# Mutating a nanobody against an Rrf2 family transcriptional regulator

The target was an Rrf2 family transcriptional regulator from an unclassified Candidatus Riflebacteria bacterium, possibly a single domain of it.

Target sequence: MITREADYAIRTVLYLAQHAGDGAVVTTEISEKMQIPYRFLRKISHHLVEAGILATHRGKQGGIFLARKPAEISLFDILELFDQRAINLNICCQDLSACDRSNLCPIHERLELLQKRLRAEFADCSFADLLGNDRRKSATEA

Starting nanobody sequence: QVQLVETGGGLVQPGGSLRLSCTASGFTIEFPTATWYRQAPGKQRELVAVIRGARGITNYTDSVRGRFTISRDNTKNMVYLQMNSLKPEDTAVYYCNVGLRNSWGQGTQVTVSS

In silico complex, binder last:
Amino acid sequence: MITREADYAIRTVLYLAQHAGDGAVVTTEISEKMQIPYRFLRKISHHLVEAGILATHRGKQGGIFLARKPAEISLFDILELFDQRAINLNICCQDLSACDRSNLCPIHERLELLQKRLRAEFADCSFADLLGNDRRKSATEA
Amino acid sequence: QVQLVETGGGLVQPGGSLRLSCTASGFTIEFPTATWYRQAPGKQRELVAVIRGARGITNYTDSVRGRFTISRDNTKNMVYLQMNSLKPEDTAVYYCNVGLRNSWGQGTQVTVSS
């Protein structure tokens, strides 16, 4: 299950992708429109800026904005930062790393194949794709 | 640290072709997004082409669609831009980026003139 932090991070990036080209967006607007608690949003925004996904402007017209085009940012990029459990199927295999059978277990091998497919699906989904209700407008920016 | 080296630029006649290469090192991202940008004198850096995801989904700016092809070889950490039917307006320094890093190489100059 996707964590609250990852969910809020996805909402933040999606909102900024929807408003790409409108300049920087103040944090309180994102908090209100996407129903993200302000203190959570500050933490998430800071992490996204450190990762190079967001950038900031200071001053009167300051705020945050995407540092990359929506077509360059995938769901995998967000989940890798905020929710390793959503992209790793090791939960039922946590004890396998402590178990002598982990190297030869056919269940473990199957879970690794499924994990690769899961990661590929998230990586194949960009924020440009998530703007699908406006696909006609987004196709030329990717 | 991600390091990027662009090569393959040069001087070419209109209608000619060039193949740009980008060597990337210092990253561990399984399905990195790769992009080519260009910057002409006095202009802002603009997106030219992107390849992303496990399936290698590609997109191009309108002015190069049908003429340029982005590709990659993940086993060699290489990204390519095949540029055909080159025009004077394609003259620029070309930069690659891999893995959404804020690091940029020196770029490679492409000059198209008669």
């Amino acid at each position: 299950m996707i964590t609250r932090e990852a969910d809020y991070a996805i909402r933040t990036v999606l909102y900024l992708a929807q408003h790409a080209g409108d300049g920087a967006v103040v944090t309180t607007e994102i908090s209100e429109k996407m129903q993200i608690p302000y203190r959570f949003l500050r933490k998430i925004s800071h992490h996204l800026v450190e990762a190079g996904i967001l950038a900031t402007h200071r001053g009167k017209q300051g705020g945050i904005f995407l540092a990359r085009k929506p077509a360059e940012i995938s769901l995998f990029d967000i989940l890798e930062l905020f929710d390793q459990r959503a992209i790793n199927l090791n939960i039922c295999c946590q004890d396998l790393s402590a178990c002598d059978r982990s190297n030869l277990c056919p269940i473990h091998e199957r879970l690794e194949l499924l994990q690769k497919r899961l990661r590929a699906e998230f990586a194949d989904c960009s924020f440009a794709d998530l703007l699908g209700n406006d696909r006609r407008k987004s196709a030329t920016e990717a | 640290q991600v390091q990027l080296v662009e090569t393959g630029g040069g001087l070419v006649q209109p209608g000619g072709s060039l193949r740009l290469s980008c060597t990337a090192s210092g990253f561990t991202i399984e399905f990195p997004t790769a992009t080519w940008y260009r910057q002409a004198p006095g202009k802002q850096r603009e997106l030219v082409a992107v390849i992303r995801g496990a399936r290698g989904i590609t997109n191009y700016t309108d002015s190069v669609r049908g003429r340029f092809t982005i590709s990659r070889d993940n086993t060699k950490n290489m990204v390519y831009l095949q540029m055909n039917s080159l025009k004077p307006e394609d003259t620029a320094v070309y930069y690659c980026n891999v893995g959404l890093r804020n690091s940029w190489g020196q770029g490679t100059q492409v000059t198209v003139s008669s």

The target site was mostly helical, combining acidic residues (E72, D77, E80, D124), basic residues (R68, K116, R119) and nonpolar ones (A51, I53, F76, L81, A120, A123). Numbering is sequential along each chain, with no antibody scheme applied.

All structures and binding outcomes here were computed, and none was measured. Each mutant was compared with the working design, the best so far. Initially this was the starting nanobody, which could not be placed reliably on the target.

## 1. R52→Y and N102→E

The binder's R52 (CDR2) and N102 (CDR3), neither with assignable contacts, became tyrosine and glutamate. Together the mutations were predicted to impair binding and were dropped. The pose remained uncertain, so no contact explained the result.

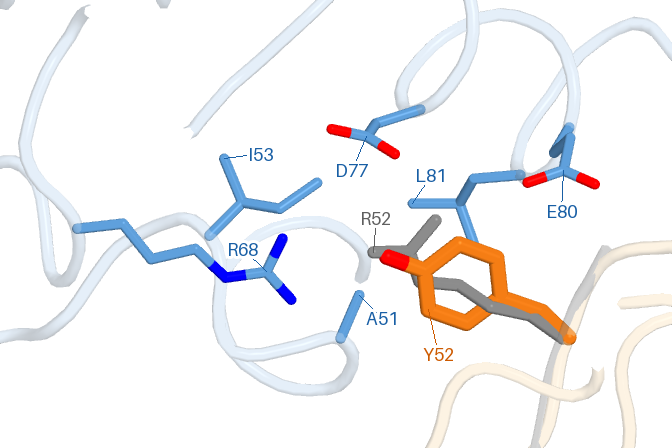
R52→Y near target I53, R68, D77 and E80, with the old binder laid onto the new pose; in close-ups, old side chains are gray, new ones orange and target residues blue. Only one of the repeated predictions is pictured each time, with dashes for its possible hydrogen bonds; the description keeps to bonds found in a majority of the models.

## 2. R52→V

The same binder arginine was replaced by valine alone. Predicted binding was reduced, and R52 stayed. Losing a long cationic side chain may be costly against a partly acidic site, but without a dependable pose this was conjecture.

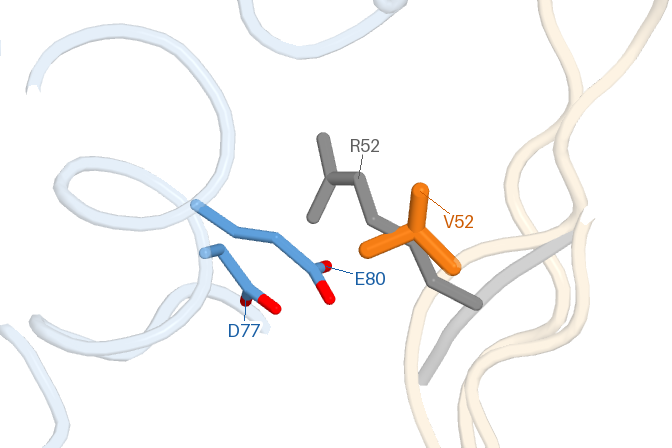
R52→V near target D77 and E80, with the old binder laid onto the new pose.

## 3. T33→R and N102→A

Binder T33 (CDR1) became arginine and N102 became alanine; neither had defined partners. The predicted effect was negative, and both mutations were discarded. Placement was still unresolved, leaving the cause unknown.

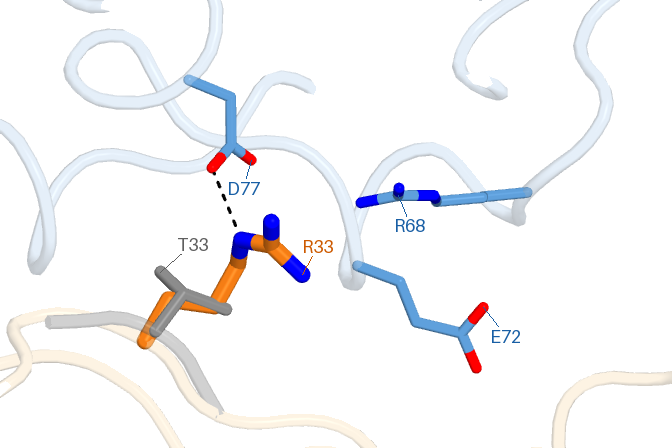
T33→R near target R68, E72 and D77, with the old binder laid onto the new pose.

## 4. T33→A

Binder T33, still without known contacts, was shortened to alanine. The modelled interface improved, and this mutant became the working design. A pose could now be assigned, in which A33 only grazed target E72. So faint a contact hardly explained the gain; the smaller side chain may have let CDR1 settle against the surface.

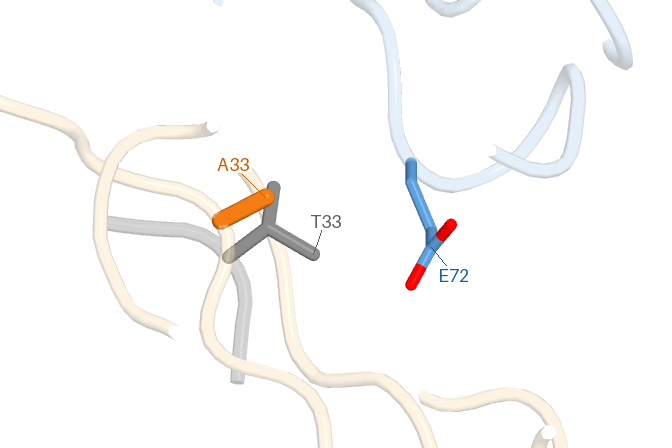
T33→A beside target E72.

## 5. P32→L and L100→F

Binder P32 (CDR1), which had no consistent partner, became leucine. Binder L100 (CDR3), which lay against target I53, R68, E72 and D77, became phenylalanine. The pair was predicted to strengthen binding, and both were carried forward.

L32 packed against target F76 and E80, while F100 covered target A51, I53, R68 and D77. Elsewhere, binder F31 reached target K116, binder R101 formed a salt bridge with target E80, and binder Y37 moved its hydrogen bond from target E72 to R68. Binder E30 lost its salt bridge to target R119, and binder T35 its hydrogen bond to target E72. Greater burial of nonpolar surface probably helped, although neither mutation could be credited separately.

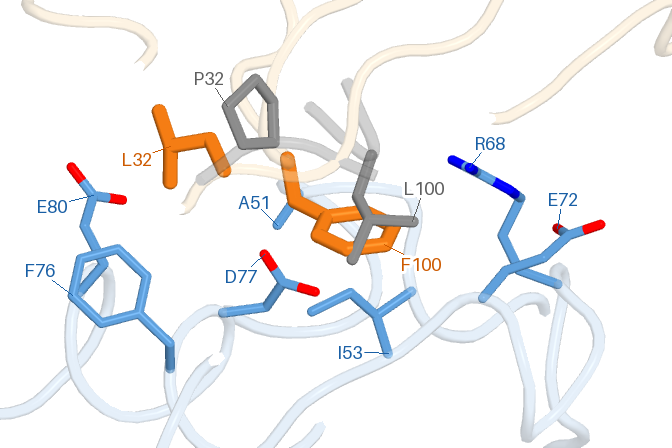
P32→L and L100→F with target A51, I53, R68, F76, D77 and E80.

## 6. E30→Y and L32→S

In CDR1, binder E30, which brushed target F76 and K116, became tyrosine, and L32, which rested on target F76 and E80, became serine. The modelled interface deteriorated, so neither was kept.

Y30 packed against target K116, and binder R52 gained a hydrogen bond to the target A123 backbone, but S32 scarcely reached the leucine's former partners. Uncovering F76 was a plausible cause, though removing an acid near K116 could also have contributed.

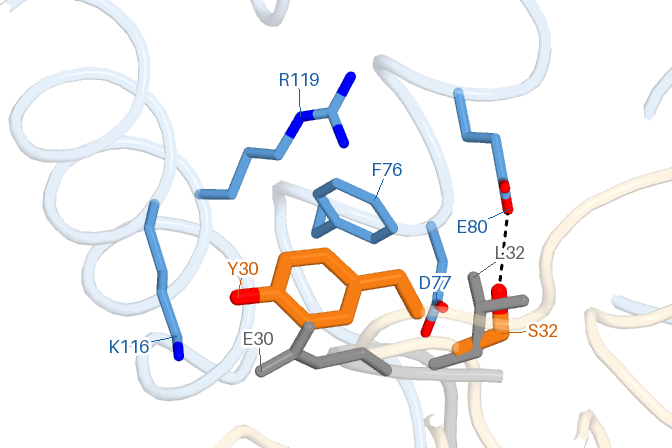
E30→Y and L32→S with target F76, E80, K116 and R119.

## 7. A54→S and F100→L

Binder A54 (CDR2), which contacted target A120 and hydrogen-bonded through its backbone to target D124, became serine. F100, seated on target A51, I53, R68 and D77, reverted to leucine. Predicted binding was reduced, and the working design was retained.

S54 preserved the alanine's contacts and added a hydrogen bond to D124, but neighbouring binder R55 lost its backbone hydrogen bond, packing and salt bridge with that aspartate. L100 touched target I53, D77 and L81, giving up A51 and R68. Either disturbance could have been responsible.

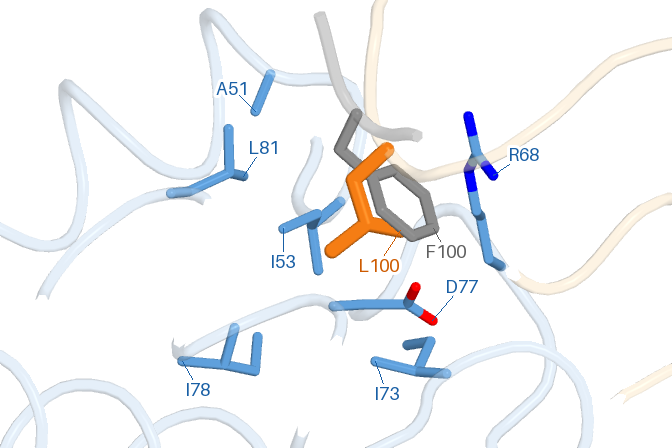
F100→L with target A51, I53, R68, D77 and L81.

## 8. F100→S

Binder F100 alone was changed to serine, removing the ring from target A51, I53, R68 and D77. This was predicted to weaken binding and was rejected.

S100 contacted only target L81. The hydrogen bonds from binder Y37 to target R68 and from the binder R55 backbone to target D124 also disappeared. A broad nonpolar side chain at position 100 therefore seemed both to cover its own patch and to steady more distant contacts.

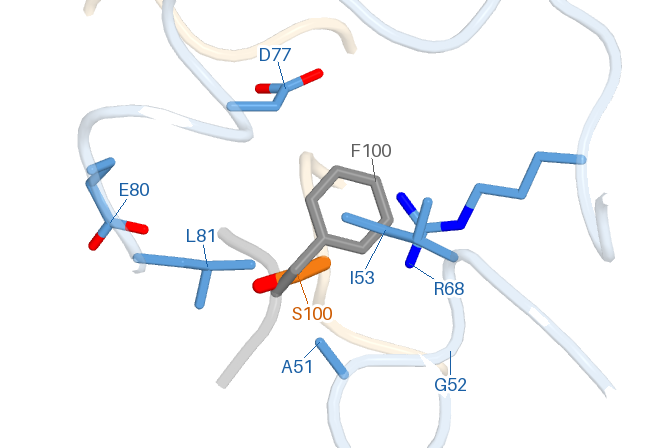
F100→S with target A51, I53, R68, D77 and L81.

## 9. F31→R and R55→S

Binder F31 (CDR1), nestled among target F76, K116, R119, A120 and A123, became arginine. Binder R55 (CDR2), which engaged target D124 through packing, a salt bridge and a backbone hydrogen bond, became serine. The predicted effect was strongly negative, and both were dropped.

The mutant could no longer be placed reliably. A positive charge had been introduced near basic target residues and a favorable charge pair removed, but their effects could not be separated here.

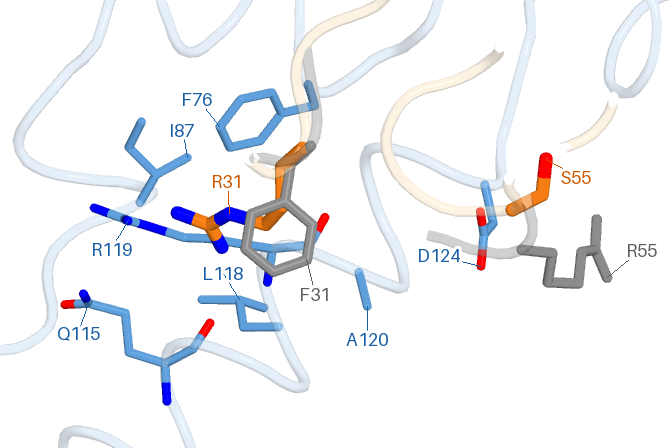
F31→R and R55→S near target F76, R119, A120 and D124, with the mutant laid onto the earlier design's pose.

## 10. G53→R

Binder G53 (CDR2), in glancing contact with target A123 and D124, became arginine. The modelled interface deteriorated sharply, and glycine was kept.

No dependable pose remained, despite the prospect of pairing with D124. There may have been no room for a large side chain, or the loop may have required backbone angles that only glycine readily adopts.

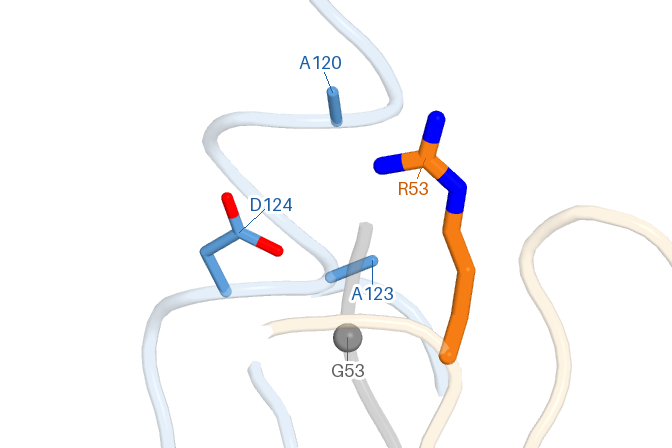
G53→R near target A120, A123 and D124.

## 11. R55→Y

Tyrosine replaced binder R55, the salt-bridge and backbone hydrogen-bond partner of target D124. The mutation was predicted to impair binding and was not adopted.

Y55 still leaned on D124 but made neither polar interaction. A new salt bridge between binder R52 and target D129, and packing of binder F100 against target I73, apparently did not compensate. Bulk alone seemed a poor substitute for arginine's charge.

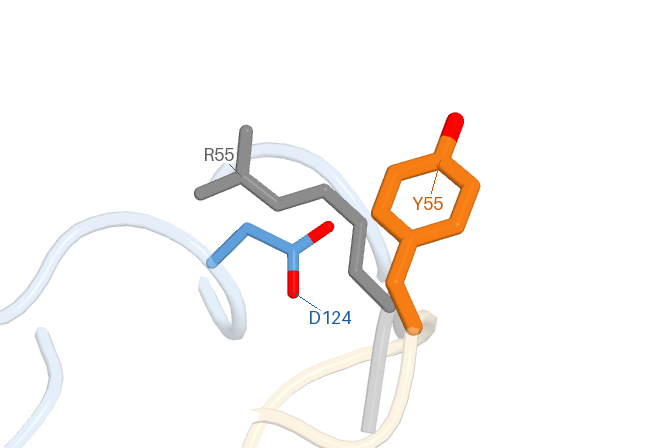
R55→Y beside target D124.

## 12. A54→D

Binder A54, which lay on target A120 with its backbone bonded to target D124, became aspartate. Predicted binding was essentially unchanged, and alanine was retained.

D54 kept both contacts, and binder F100 gained packing against target I73. The new carboxylate sat close to D124, yet the like charges carried no evident net cost. The useful interactions here probably depended little on side-chain identity.

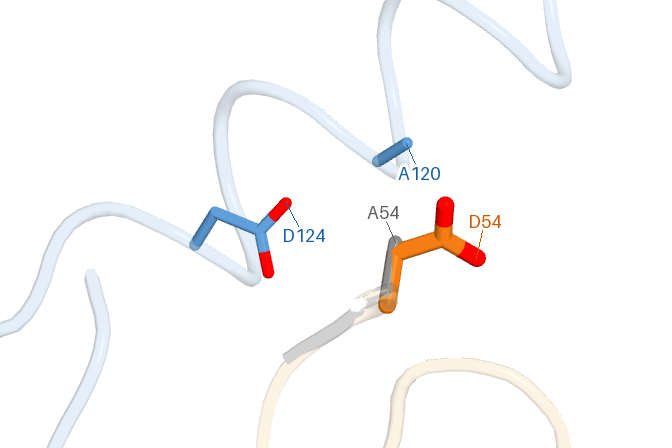
A54→D with target A120 and D124.

## 13. F31→D and G53→Y

Binder F31 was changed to aspartate at its seat among target F76, K116, R119, A120 and A123, and G53, at the edge of target A123 and D124, to tyrosine. Predicted binding was greatly reduced, and the pair was discarded.

The pose became indeterminate. Any attraction of D31 to the basic residues did not rescue the mutant. Loss of the aromatic ring, replacement of the glycine as in mutant 10, or both could have been the cause.

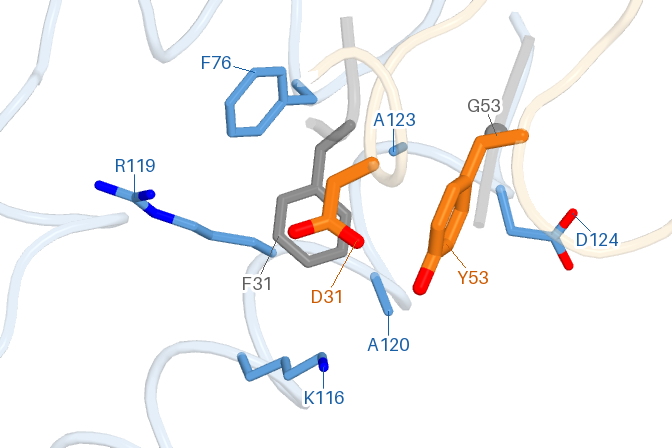
F31→D and G53→Y near target F76, K116, R119, A123 and D124.

## 14. A33→P and F100→L

Binder A33, lightly touching target E72 and D77, became proline, while F100, on target A51, I53, R68 and D77, became leucine. The combination was predicted to weaken binding severely and was rejected.

No reliable placement survived. Because mutant 7 had held a pose with L100, suspicion fell on proline, which restricts the backbone and lacks an amide hydrogen. Its effect was not isolated, however.

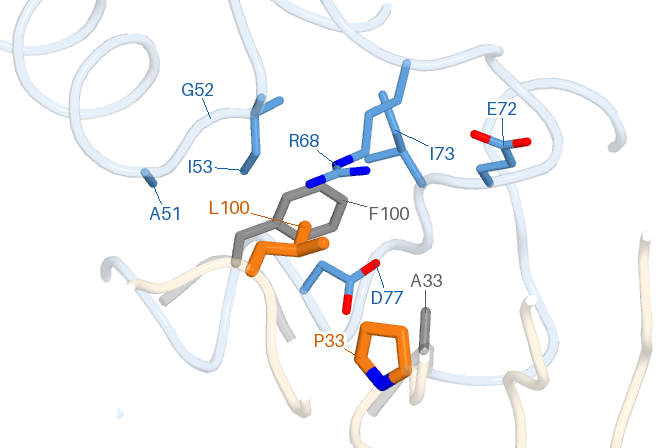
A33→P and F100→L near target A51, I53, R68, E72 and D77.

## 15. N102→P

Binder N102, which just reached target E50, became proline. The predicted effect was negative, so asparagine stayed.

P102 had no persistent target partner. The lost contact was marginal and explained little; proline may instead have distorted the CDR3 loop that carries F100.

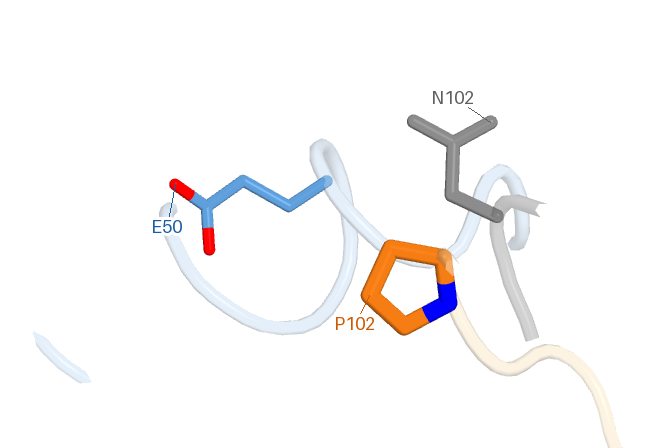
N102→P near target E50.

## 16. F31→R

Arginine alone replaced binder F31, the ring lying against target F76, K116, R119, A120 and A123. The modelled interface deteriorated markedly, and phenylalanine was retained.

The pose was lost, as in mutant 9, showing that this mutation sufficed without R55→S. The ring probably anchored the binder on F76, the alanines and the aliphatic stems of K116 and R119, whereas arginine would fit less well and face like charges.

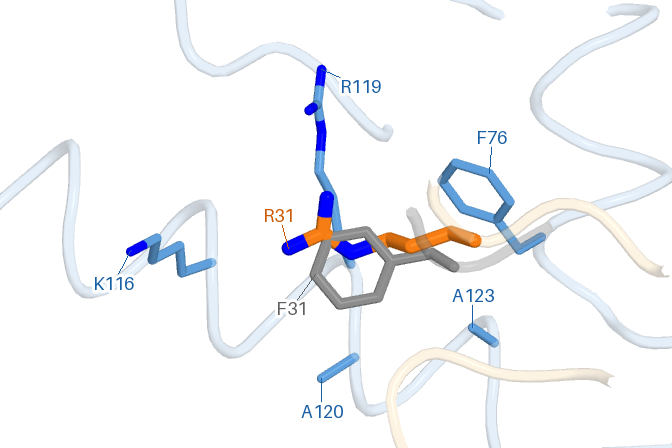
F31→R near target F76, K116, R119, A120 and A123.

## 17. A33→T

Binder A33, with only faint contacts to target E72 and D77, was returned to threonine. The reversion was predicted to improve binding greatly and became the working design.

T33 hydrogen-bonded to target D77 through both its side chain and its backbone. Binder L47 also gained packing against target R68, and binder R52 against target S126. Alanine had been preferred in mutant 4, so threonine's value depended on context. L32 and F100 had been introduced since then, and may have positioned CDR1 so that the hydroxyl could reach D77.

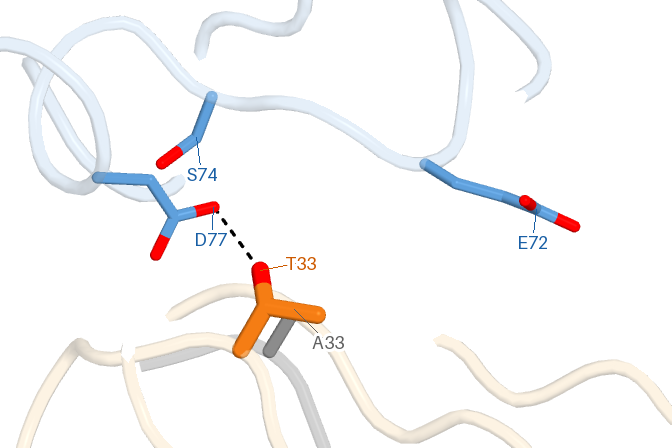
A33→T with target E72, S74 and D77.

## The best design

Mutant 17 was the best overall, with a confidently modelled interface and far better predicted binding than the starting nanobody. Its only net mutations were P32→L and L100→F.

Final nanobody sequence: QVQLVETGGGLVQPGGSLRLSCTASGFTIEFLTATWYRQAPGKQRELVAVIRGARGITNYTDSVRGRFTISRDNTKNMVYLQMNSLKPEDTAVYYCNVGFRNSWGQGTQVTVSS

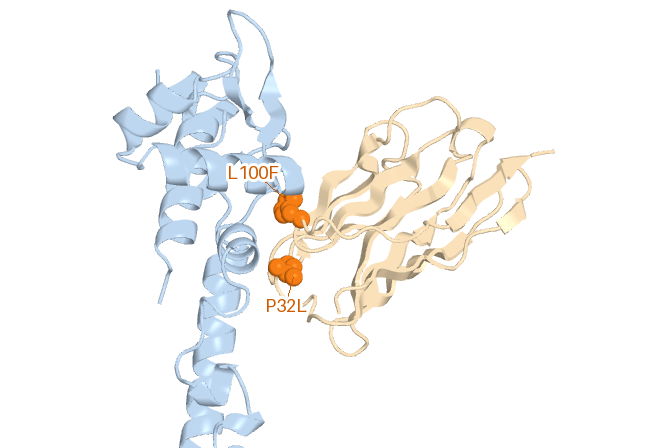
The final complex, with the target pale blue, the binder pale orange and side chains that differ from the start as orange spheres.

## What the predictions favored

The predictions favored nonpolar anchors supported by polar contacts to the target's aspartates. Binder F31 filled the patch formed by target F76, K116, R119, A120 and A123, with binder L32 alongside on target F76 and E80. Binder F100 covered target A51, I53, R68, I73 and D77. With these in place, a small hydrogen-bond donor, threonine, was preferred at binder position 33 opposite target D77.

In CDR2, the predictions favored glycine at 53 and arginine at 55, next to target D124, although the final model showed R55 packing and bonding through its backbone without the salt bridge. Position 54 accepted alanine or aspartate. Binder R52 hydrogen-bonded to the backbone of target A71 and A123. Further support, not tested individually, came from binder E30 pairing with target K116, binder V50 resting on target E72, and binder T35, Y37 and L47 surrounding target R68.

Single mutations argued against arginine at binder positions 31 or 53, valine at 52, tyrosine at 55, serine at 100 and proline at 102. Aspartate at 31, serine at 32, proline at 33 and tyrosine at 53 were disfavored only in combination with other mutations, so those cautions were less certain.